Scientist: A phenylalanine ringed by binder side chains marks this site on large ribosomal subunit protein uL29 from Nitrospirota. The binder is an 86-residue helical miniprotein.

Target: MDVKELQQLGVSELVDKEKQLVQELFSLRFQFGSGRLENPMQIRKTKRDIARVKTILEQVKARTEGSKK

Starting binder: SLRREINETGSPLLKNIDKLANFFKNAGESSEEDKEEARETIEESISQAESLRALIKALLAEGPSPQAAFQLEWTDEYLEYLRKQQ

This is the structural model for those sequences.
Amino acid sequence: MDVKELQQLGVSELVDKEKQLVQELFSLRFQFGSGRLENPMQIRKTKRDIARVKTILEQVKARTEGSKK
Amino acid sequence: SLRREINETGSPLLKNIDKLANFFKNAGESSEEDKEEARETIEESISQAESLRALIKALLAEGPSPQAAFQLEWTDEYLEYLRKQQ
């Protein structure tokens, strides 16, 4: 996942991206449990992407609030 | 068999999970009809996850299975997540 693209998103878009990735993580977990997952590393990648989105979301919130005082 | 019923319940749930992923991916373009469909999909997914949980618990009652116990854990986690989305 491209950090520069994520940094260009607004708070609302980042929240939706997080929700998308959470759904994808549960989809991968279901596929893994049923033996249908071709690349188990996708679970680890998705977990990392979720963490990255959460970090960037907090950074964007801080920049927006940091302009106050 | 319980394993067959688990797979038969799991397949429609998996499709709904992917449907919700696509909804959030395109949320900026979503109509009120798209949002209503997503809400209905969430309600259906909750029912499916509840049925799946009951089937997995029945399987575990027949004997220990680390694989089934793991499936129960993420099924419970997903069910809690879905209920918060309502």
């Amino acid at each position: 996942m491209d950090v520069k693209e994520l940094q260009q998103l607004g708070v609302s878009e980042l929240v939706d991206k997080e929700k998308q990735l959470v759904q994808e993580l549960f989809s991968l977990r279901f596929q893994f449990g049923s033996g249908r997952l071709e690349n188990p590393m996708q679970i680890r990648k998705t977990k990392r992407d979720i963490a990255r989105v959460k970090t960037i979301l907090e950074q964007v919130k801080a920049r927006t609030e940091g302009s106050k005082k | 068999s319980l394993r067959r019923e688990i797979n038969e319940t799991g397949s429609p749930l998996l499709k709904n999970i992917d449907k919700l992923a696509n909804f959030f991916k395109n949320a900026g373009e979503s109509s009120e009809e798209d949002k209503e469909e997503a809400r209905e999909t969430i309600e259906e997914s909750i029912s499916q996850a509840e049925s799946l949980r009951a089937l997995i618990k029945a399987l575990l009652a027949e004997g220990p299975s680390p694989q089934a116990a793991f499936q129960l854990e993420w099924t419970d986690e997903y069910l809690e997540y879905l209920r918060k989305q309502q």

Colleague: That is target Phe30, on a helix held between the binder's first and third helices. Every structure and binding outcome here is computed, not measured. Mutated residues are always the binder's, and the partners they touch are the target's. Each mutant is built on and compared with the best design so far, the reference.

Scientist: Asp18 hydrogen-bonds to target Ser27, Trp74 lies against Arg29 and Phe30, and Glu77 touches Phe26 and forms a salt bridge with Arg29. What is expected of Asp18→Leu + Trp74→Gln + Glu77→Tyr?

Colleague: Binding is likely impaired, so the start remains the reference. Gln74 touches Phe26 and hydrogen-bonds to Arg29, but Leu18 and Tyr77 find no lasting partner. Losing the salt bridge and the Ser27 bond may contribute.

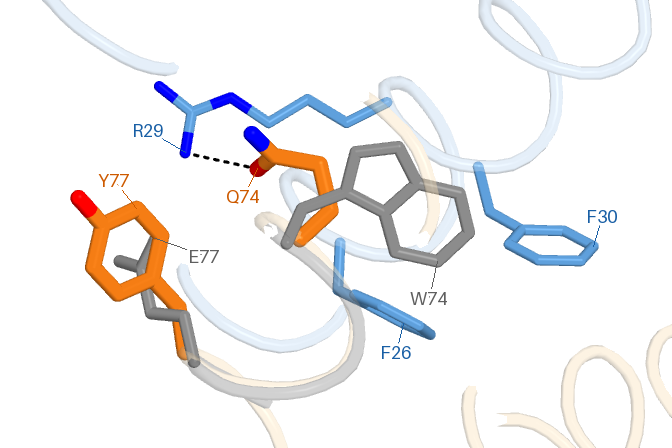
Trp74→Gln + Glu77→Tyr near Phe26, Arg29 and Phe30, with old side chains gray, new ones orange and target residues blue. Dashes in these pictures mark polar contacts in a single prediction; some don't hold up in repeat predictions, and the text doesn't count them.

Scientist: Phe24, in the first helix, rests on target Lys19, Gln20 and Gln23. Is binding worse or better with Phe24→Tyr?

Colleague: Better, by prediction, and this becomes the reference. Tyr24 keeps the same partners while a few contacts elsewhere disappear, so contacts don't explain the gain. A ring bearing a hydroxyl may suit these polar neighbours.

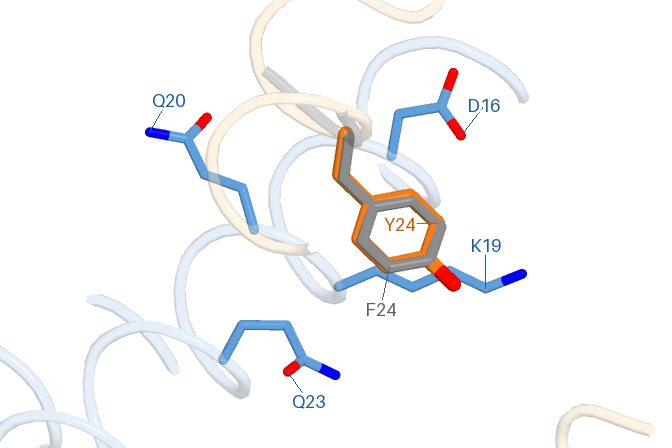
Phe24→Tyr beside target Asp16, Lys19, Gln20 and Gln23.

Scientist: Leu14 touches target Ser27, and Phe70, in the third helix, covers Phe32 and Gly33. What happens with Leu14→Tyr + Phe70→Tyr?

Colleague: Predicted binding stays put, as does the reference. Tyr70 covers the same residues, while Tyr14 has no settled contact. The touch on Ser27 may matter little.

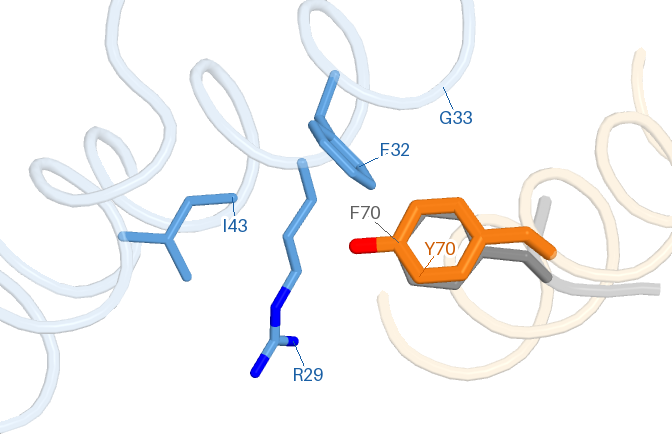
Phe70→Tyr beside target Phe32 and Gly33.

Scientist: Ile17 meets target Gln23, Phe26 and Ser27, and Gln67 hydrogen-bonds to the Gly33 backbone. Is Ile17→Met + Gln67→Arg good or bad for binding?

Colleague: Good: predicted affinity rises, and both carry forward. Met17 lies against Phe26, Ser27 and Phe30, Arg67 keeps the backbone bond, and binder Trp74 gains one to Phe26. Flexible methionine may fit the two target rings better.

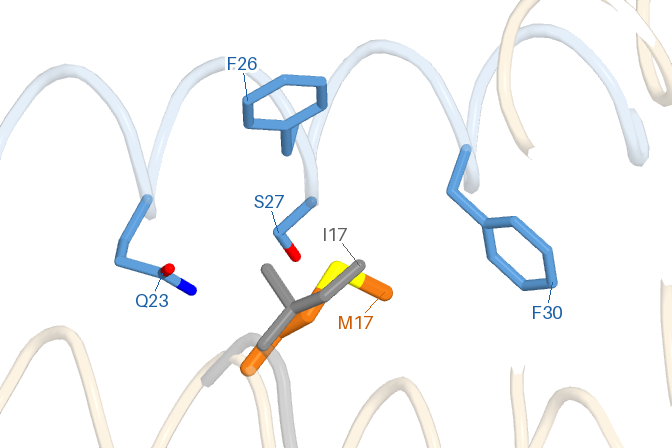
Ile17→Met among target Gln23, Phe26, Ser27 and Phe30.

Scientist: With Met17→Ile alone, replacing that methionine on Phe26, Ser27 and Phe30, is binding tightened or loosened?

Colleague: Loosened, by the look of the prediction, so Met17 stays. Ile17 reaches those residues and Gln23, but binder Trp74 loses its Phe26 bond and Phe30 contact. Methionine helps in this setting, perhaps by letting the tryptophan settle.

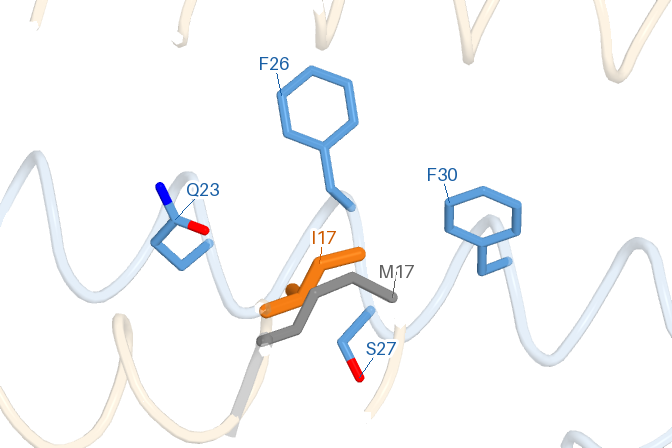
Met17→Ile among target Gln23, Phe26, Ser27 and Phe30.

Scientist: Gly10 grazes target Phe30, Leu14 touches Ser27, Phe30 and Gln31, and Met17 sits as before. What is expected of Gly10→Ala + Leu14→Pro + Met17→Gln?

Colleague: Binding is likely impaired, and the reference stands. Ala10 has no stable partner, Pro14 keeps only Gln31, and Gln17 adds a bond to the Ser27 backbone. Binder Trp74 leaves both Phe26 and Phe30. Proline may distort the helix, or glutamine may suit the rings poorly.

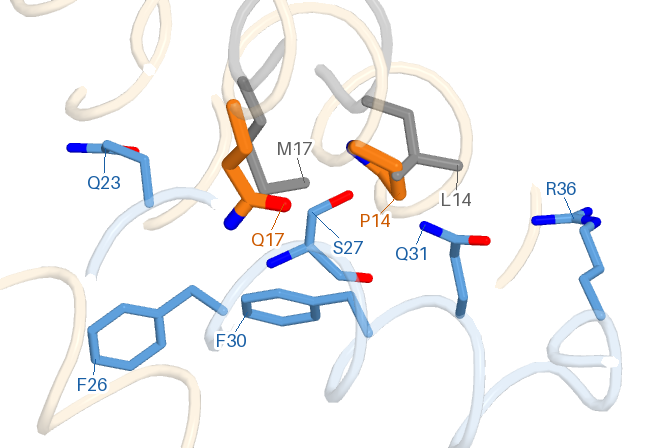
Leu14→Pro + Met17→Gln near target Phe26, Ser27, Phe30 and Gln31.

Scientist: Leu14 has those same partners, Ala27 touches target Asp16, and Tyr78 leans on Phe26 and hydrogen-bonds to Gln23. What happens with Leu14→Glu + Ala27→Leu + Tyr78→Trp?

Colleague: Predicted binding falls sharply, and nothing is kept. The binder cannot be placed reliably, so the new contacts are unknown. A charge beside Phe30, or crowding by the larger side chains, could be responsible.

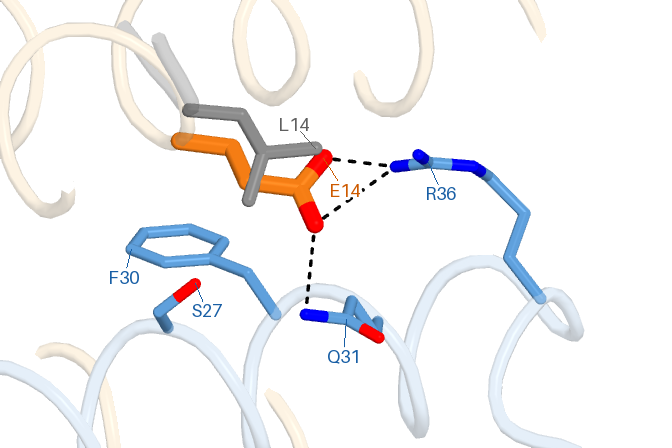
Leu14→Glu near target Ser27, Phe30, Gln31 and Arg36.

Scientist: Ala21 touches target Gln23, and Tyr24 rests on Lys19 and Gln20. Is Ala21→Ser + Tyr24→Gln good or bad for binding?

Colleague: Bad: predicted binding drops steeply, and the reference holds. Ser21 only brushes Gln20 and Gln23, while Gln24 keeps both partners. This patch may want a broad ring or a snug methyl group, since even polar side chains offer carbon to pack against.

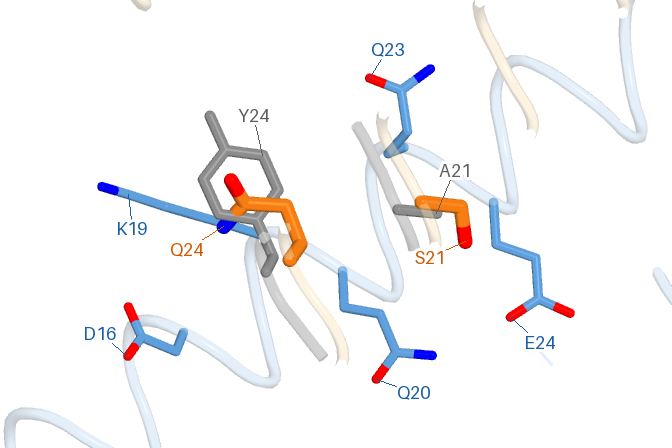
Ala21→Ser + Tyr24→Gln facing target Lys19, Gln20 and Gln23.

Scientist: Arg67 bonds to target Gly33, Trp74 spans Phe26, Arg29 and Phe30, and Leu82 has no regular partner. Does Arg67→Asp + Trp74→Lys + Leu82→His tighten or loosen binding?

Colleague: It loosens in the model, so none is kept. Asp67 just brushes Gly33, as His82 does Gln23. Lys74 loses both rings and puts a positive charge beside Arg29, where repulsion is a plausible cost.

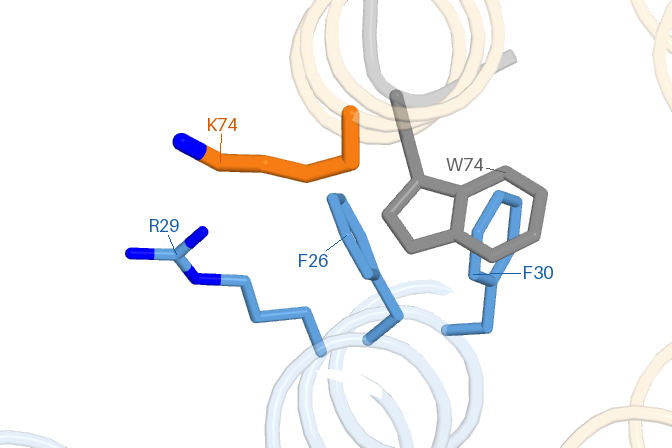
Trp74→Lys beside target Phe26, Arg29 and Phe30.

Scientist: Glu8 makes no lasting contact, Met17 meets target Phe26, Ser27 and Phe30, and Tyr81 covers Val22 and Phe26. What is expected of Glu8→Arg + Met17→Ile + Tyr81→Phe?

Colleague: Binding is likely impaired relative to the reference, which stays. Arg8 is unengaged, Ile17 meets Gln23 and Phe26, and Phe81 shifts to Lys19 and Val22. Binder Trp74 again loses its hold on the rings, so the isoleucine may account for some of the decline.

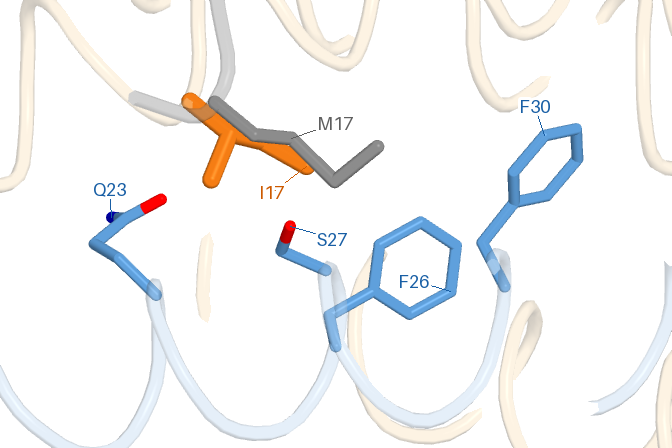
Met17→Ile facing target Gln23, Phe26, Ser27 and Phe30.

Scientist: Gly10 skims target Phe30, and Leu20 lies against Gln23. What happens with Gly10→Ser + Leu20→Lys?

Colleague: Computed binding decreases greatly, so both are dropped. Ser10 rests on Phe30 and Lys20 still meets Gln23, which leaves the loss unexplained. One possibility is that lysine sits badly on a patch already carrying target Lys19.

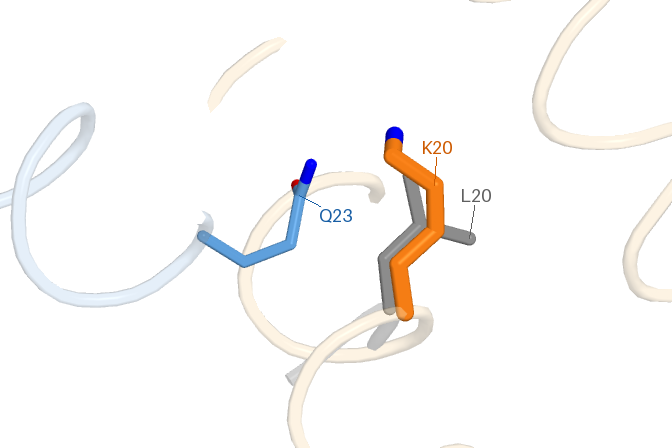
Leu20→Lys beside target Gln23.

Scientist: Gly10 skims target Phe30, while Met17 and Trp74 share Phe26 and Phe30 and touch Ser27 and Arg29 respectively. Is binding worse or better with Gly10→Ile + Met17→Ile + Trp74→Asn?

Colleague: Better, as computed, and all three enter the reference. Ile10 brushes Ser34 and Arg36, and Ile17 meets Gln23, Ser27 and Phe30. Asn74 touches Phe30 and hydrogen-bonds to Arg29's side chain and backbone. Binder Asn7 gains a backbone bond to Arg36, and binder Leu13 and Leu52 close onto Phe30. Methionine's advantage may depend on having tryptophan at 74, but no single mutation can take the credit.

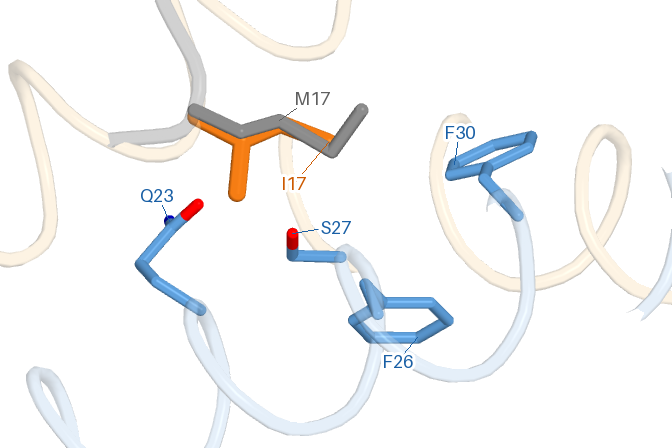
Met17→Ile against target Gln23, Phe26, Ser27 and Phe30.

Scientist: Lys25 touches target Gln20. What happens with Lys25→Met?

Colleague: Modelled binding stays put, and Lys25 remains. Methionine makes the same contact, suggesting that the carbon chain suffices without the charge.

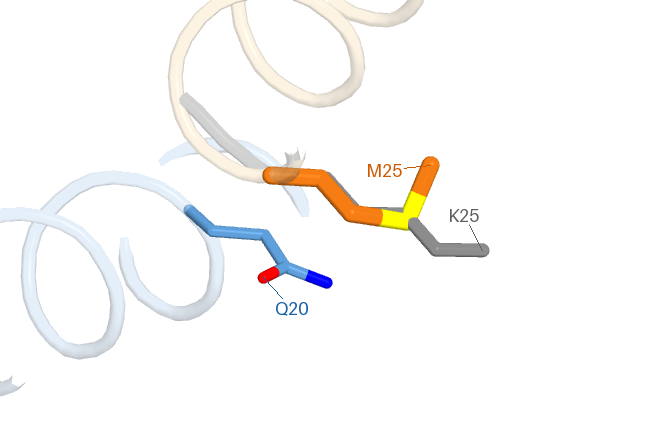
Lys25→Met beside target Gln20.

Scientist: Gln71 touches target Phe30 and Gly33 and bonds to the Phe30 backbone, while Asn74 bonds to Arg29. Is Gln71→Leu + Asn74→Val good or bad for binding?

Colleague: Neither, really. Predicted binding holds steady, and the reference is unchanged. Both keep their neighbours without the hydrogen bonds, while binder Ile10 and Leu14 settle against Arg36. Nonpolar contact may offset the lost bonds.

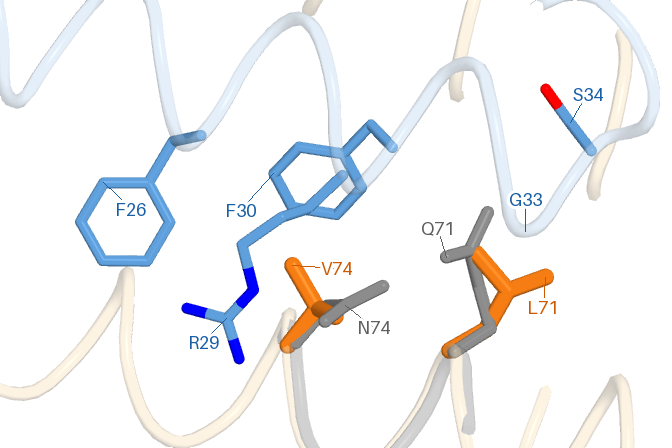
Gln71→Leu + Asn74→Val near target Arg29, Phe30 and Gly33.

Scientist: Phe70 covers target Phe32 and Gly33, and Asn74 engages Arg29 and Phe30. With Phe70→Met + Asn74→Phe, is binding tightened or loosened?

Colleague: Seemingly neither in the model, so the reference stays. Met70 retains Phe32, and Phe74 lies against Arg29. An aromatic ring can pair favorably with arginine, perhaps replacing the hydrogen bonds.

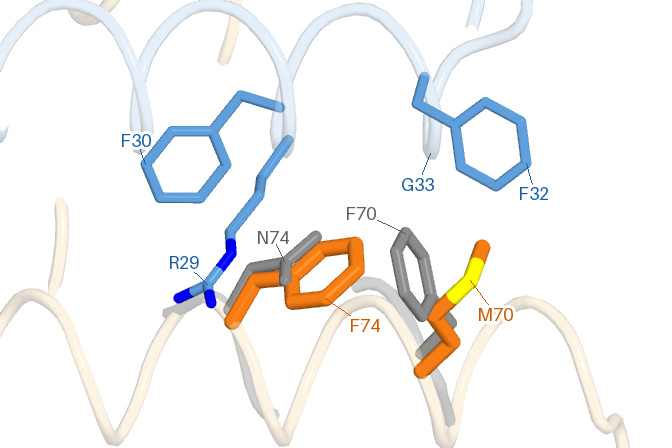
Phe70→Met + Asn74→Phe near target Arg29, Phe30, Phe32 and Gly33.

Scientist: Asn7 has its backbone bond to target Arg36, Tyr24 spans Lys19, Gln20 and Gln23, and Gln71 engages Phe30 and Gly33. What is expected of Asn7→Arg + Tyr24→Leu + Gln71→Asp?

Colleague: Binding is predicted to be severely impaired, and none carries forward. Arg7 disengages, Leu24 loses Gln23, and Asp71 scarcely reaches Gly33. Binder Lys25 and Ala27 also lose their contacts. Both mutants lacking a ring at 24 fare very poorly, which suggests it matters, though neither isolates it.

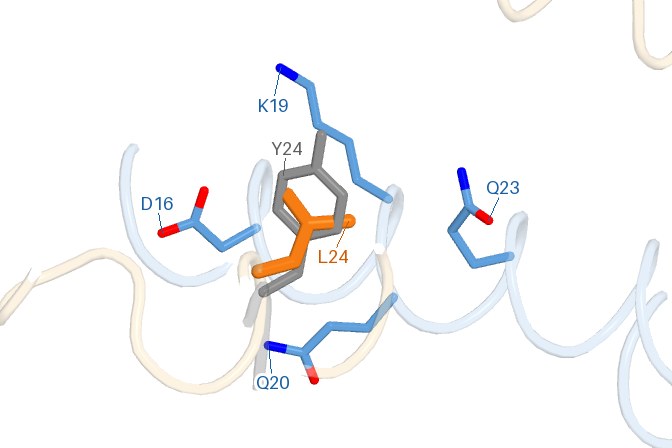
Tyr24→Leu beside target Asp16, Lys19, Gln20 and Gln23.

Scientist: Ser11 hydrogen-bonds to Arg36 in the target's loop, Phe70 covers Phe32 and Gly33, and Asn74 bonds to Arg29. Is binding worse or better with Ser11→Glu + Phe70→Met + Asn74→Asp?

Colleague: Neither: the prediction is about level, and the reference holds. Glu11 forms a salt bridge with Arg36, Asp74 forms one with Arg29, and Met70 keeps Phe32. The cost of stripping water from the charges may cancel their attraction.

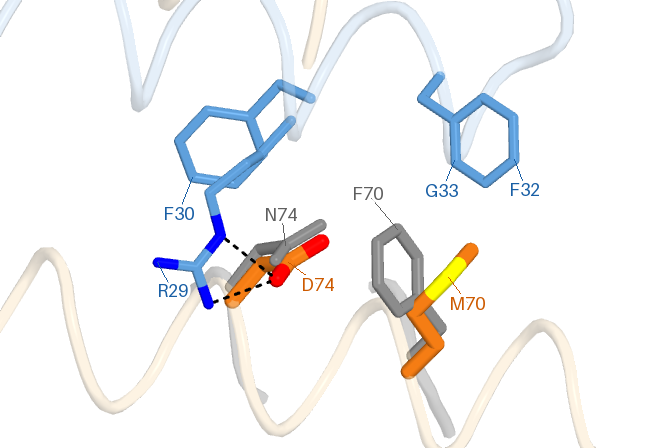
Phe70→Met + Asn74→Asp near target Arg29, Phe30, Phe32 and Gly33.

Scientist: Leu20 touches target Gln23, and Tyr81 covers Val22 and Phe26. Phe70 sits as before. What happens with Leu20→Val + Phe70→Leu + Tyr81→Ile?

Colleague: Expected binding stays put, and so does the reference. Val20 and Ile81 keep their partners, Leu70 retains Phe32, and binder Gln85 gains a hydrogen bond to Gln23. Smaller nonpolar side chains seem adequate here.

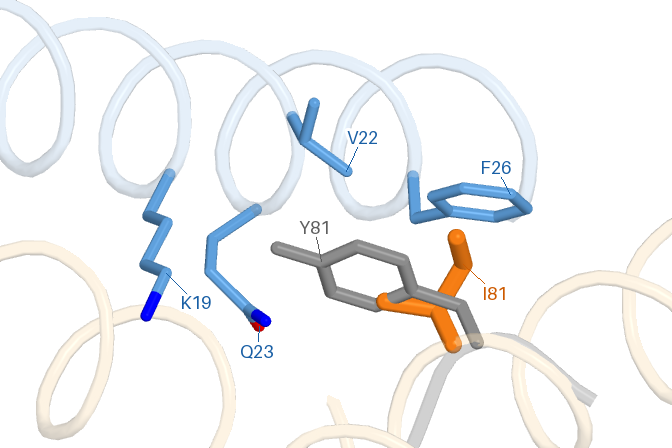
Tyr81→Ile near target Lys19, Val22, Gln23 and Phe26.

Scientist: Which design comes out best overall?

Colleague: The one carrying Gly10→Ile + Phe24→Tyr + Gln67→Arg + Trp74→Asn. It is predicted to bind far better than the start, with a confidently modelled interface.

Its sequence is: SLRREINETISPLLKNIDKLANFYKNAGESSEEDKEEARETIEESISQAESLRALIKALLAEGPSPRAAFQLENTDEYLEYLRKQQ

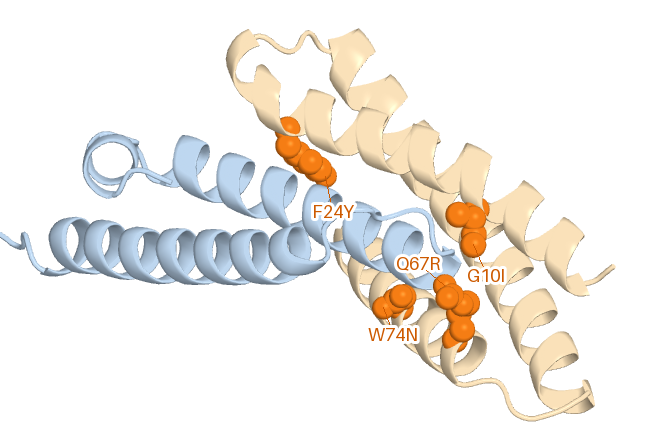
The whole final complex, target pale blue and binder pale orange, with side chains that differ from the start as orange spheres.

Scientist: So what does this target want from a binder?

Colleague: The predictions favor nonpolar cover over target Val22, Phe26 and Phe30, supplied by binder Leu13, Ile17, Leu52, Tyr78 and Tyr81. Methionine beats isoleucine at 17 alongside Trp74, but the best design pairs Ile17 with Ile10 and Asn74. Against target Lys19, Gln20 and Gln23, they favor a ring at 24, with tyrosine ahead of phenylalanine.

Polar contacts border that core: binder Asn74 and Glu77 hold Arg29, Arg67 and Gln71 bond to the target's backbone, and Asn7 and Ser11 reach Arg36. Binder positions 25, 70, 74 and 81 tolerate some variety, and added salt bridges bring no evident gain.

The predictions argue against lysine at 20 or 74, proline or glutamate at 14, and giving up Glu77 or the ring at 24, though each of those warnings comes from mutants carrying several mutations.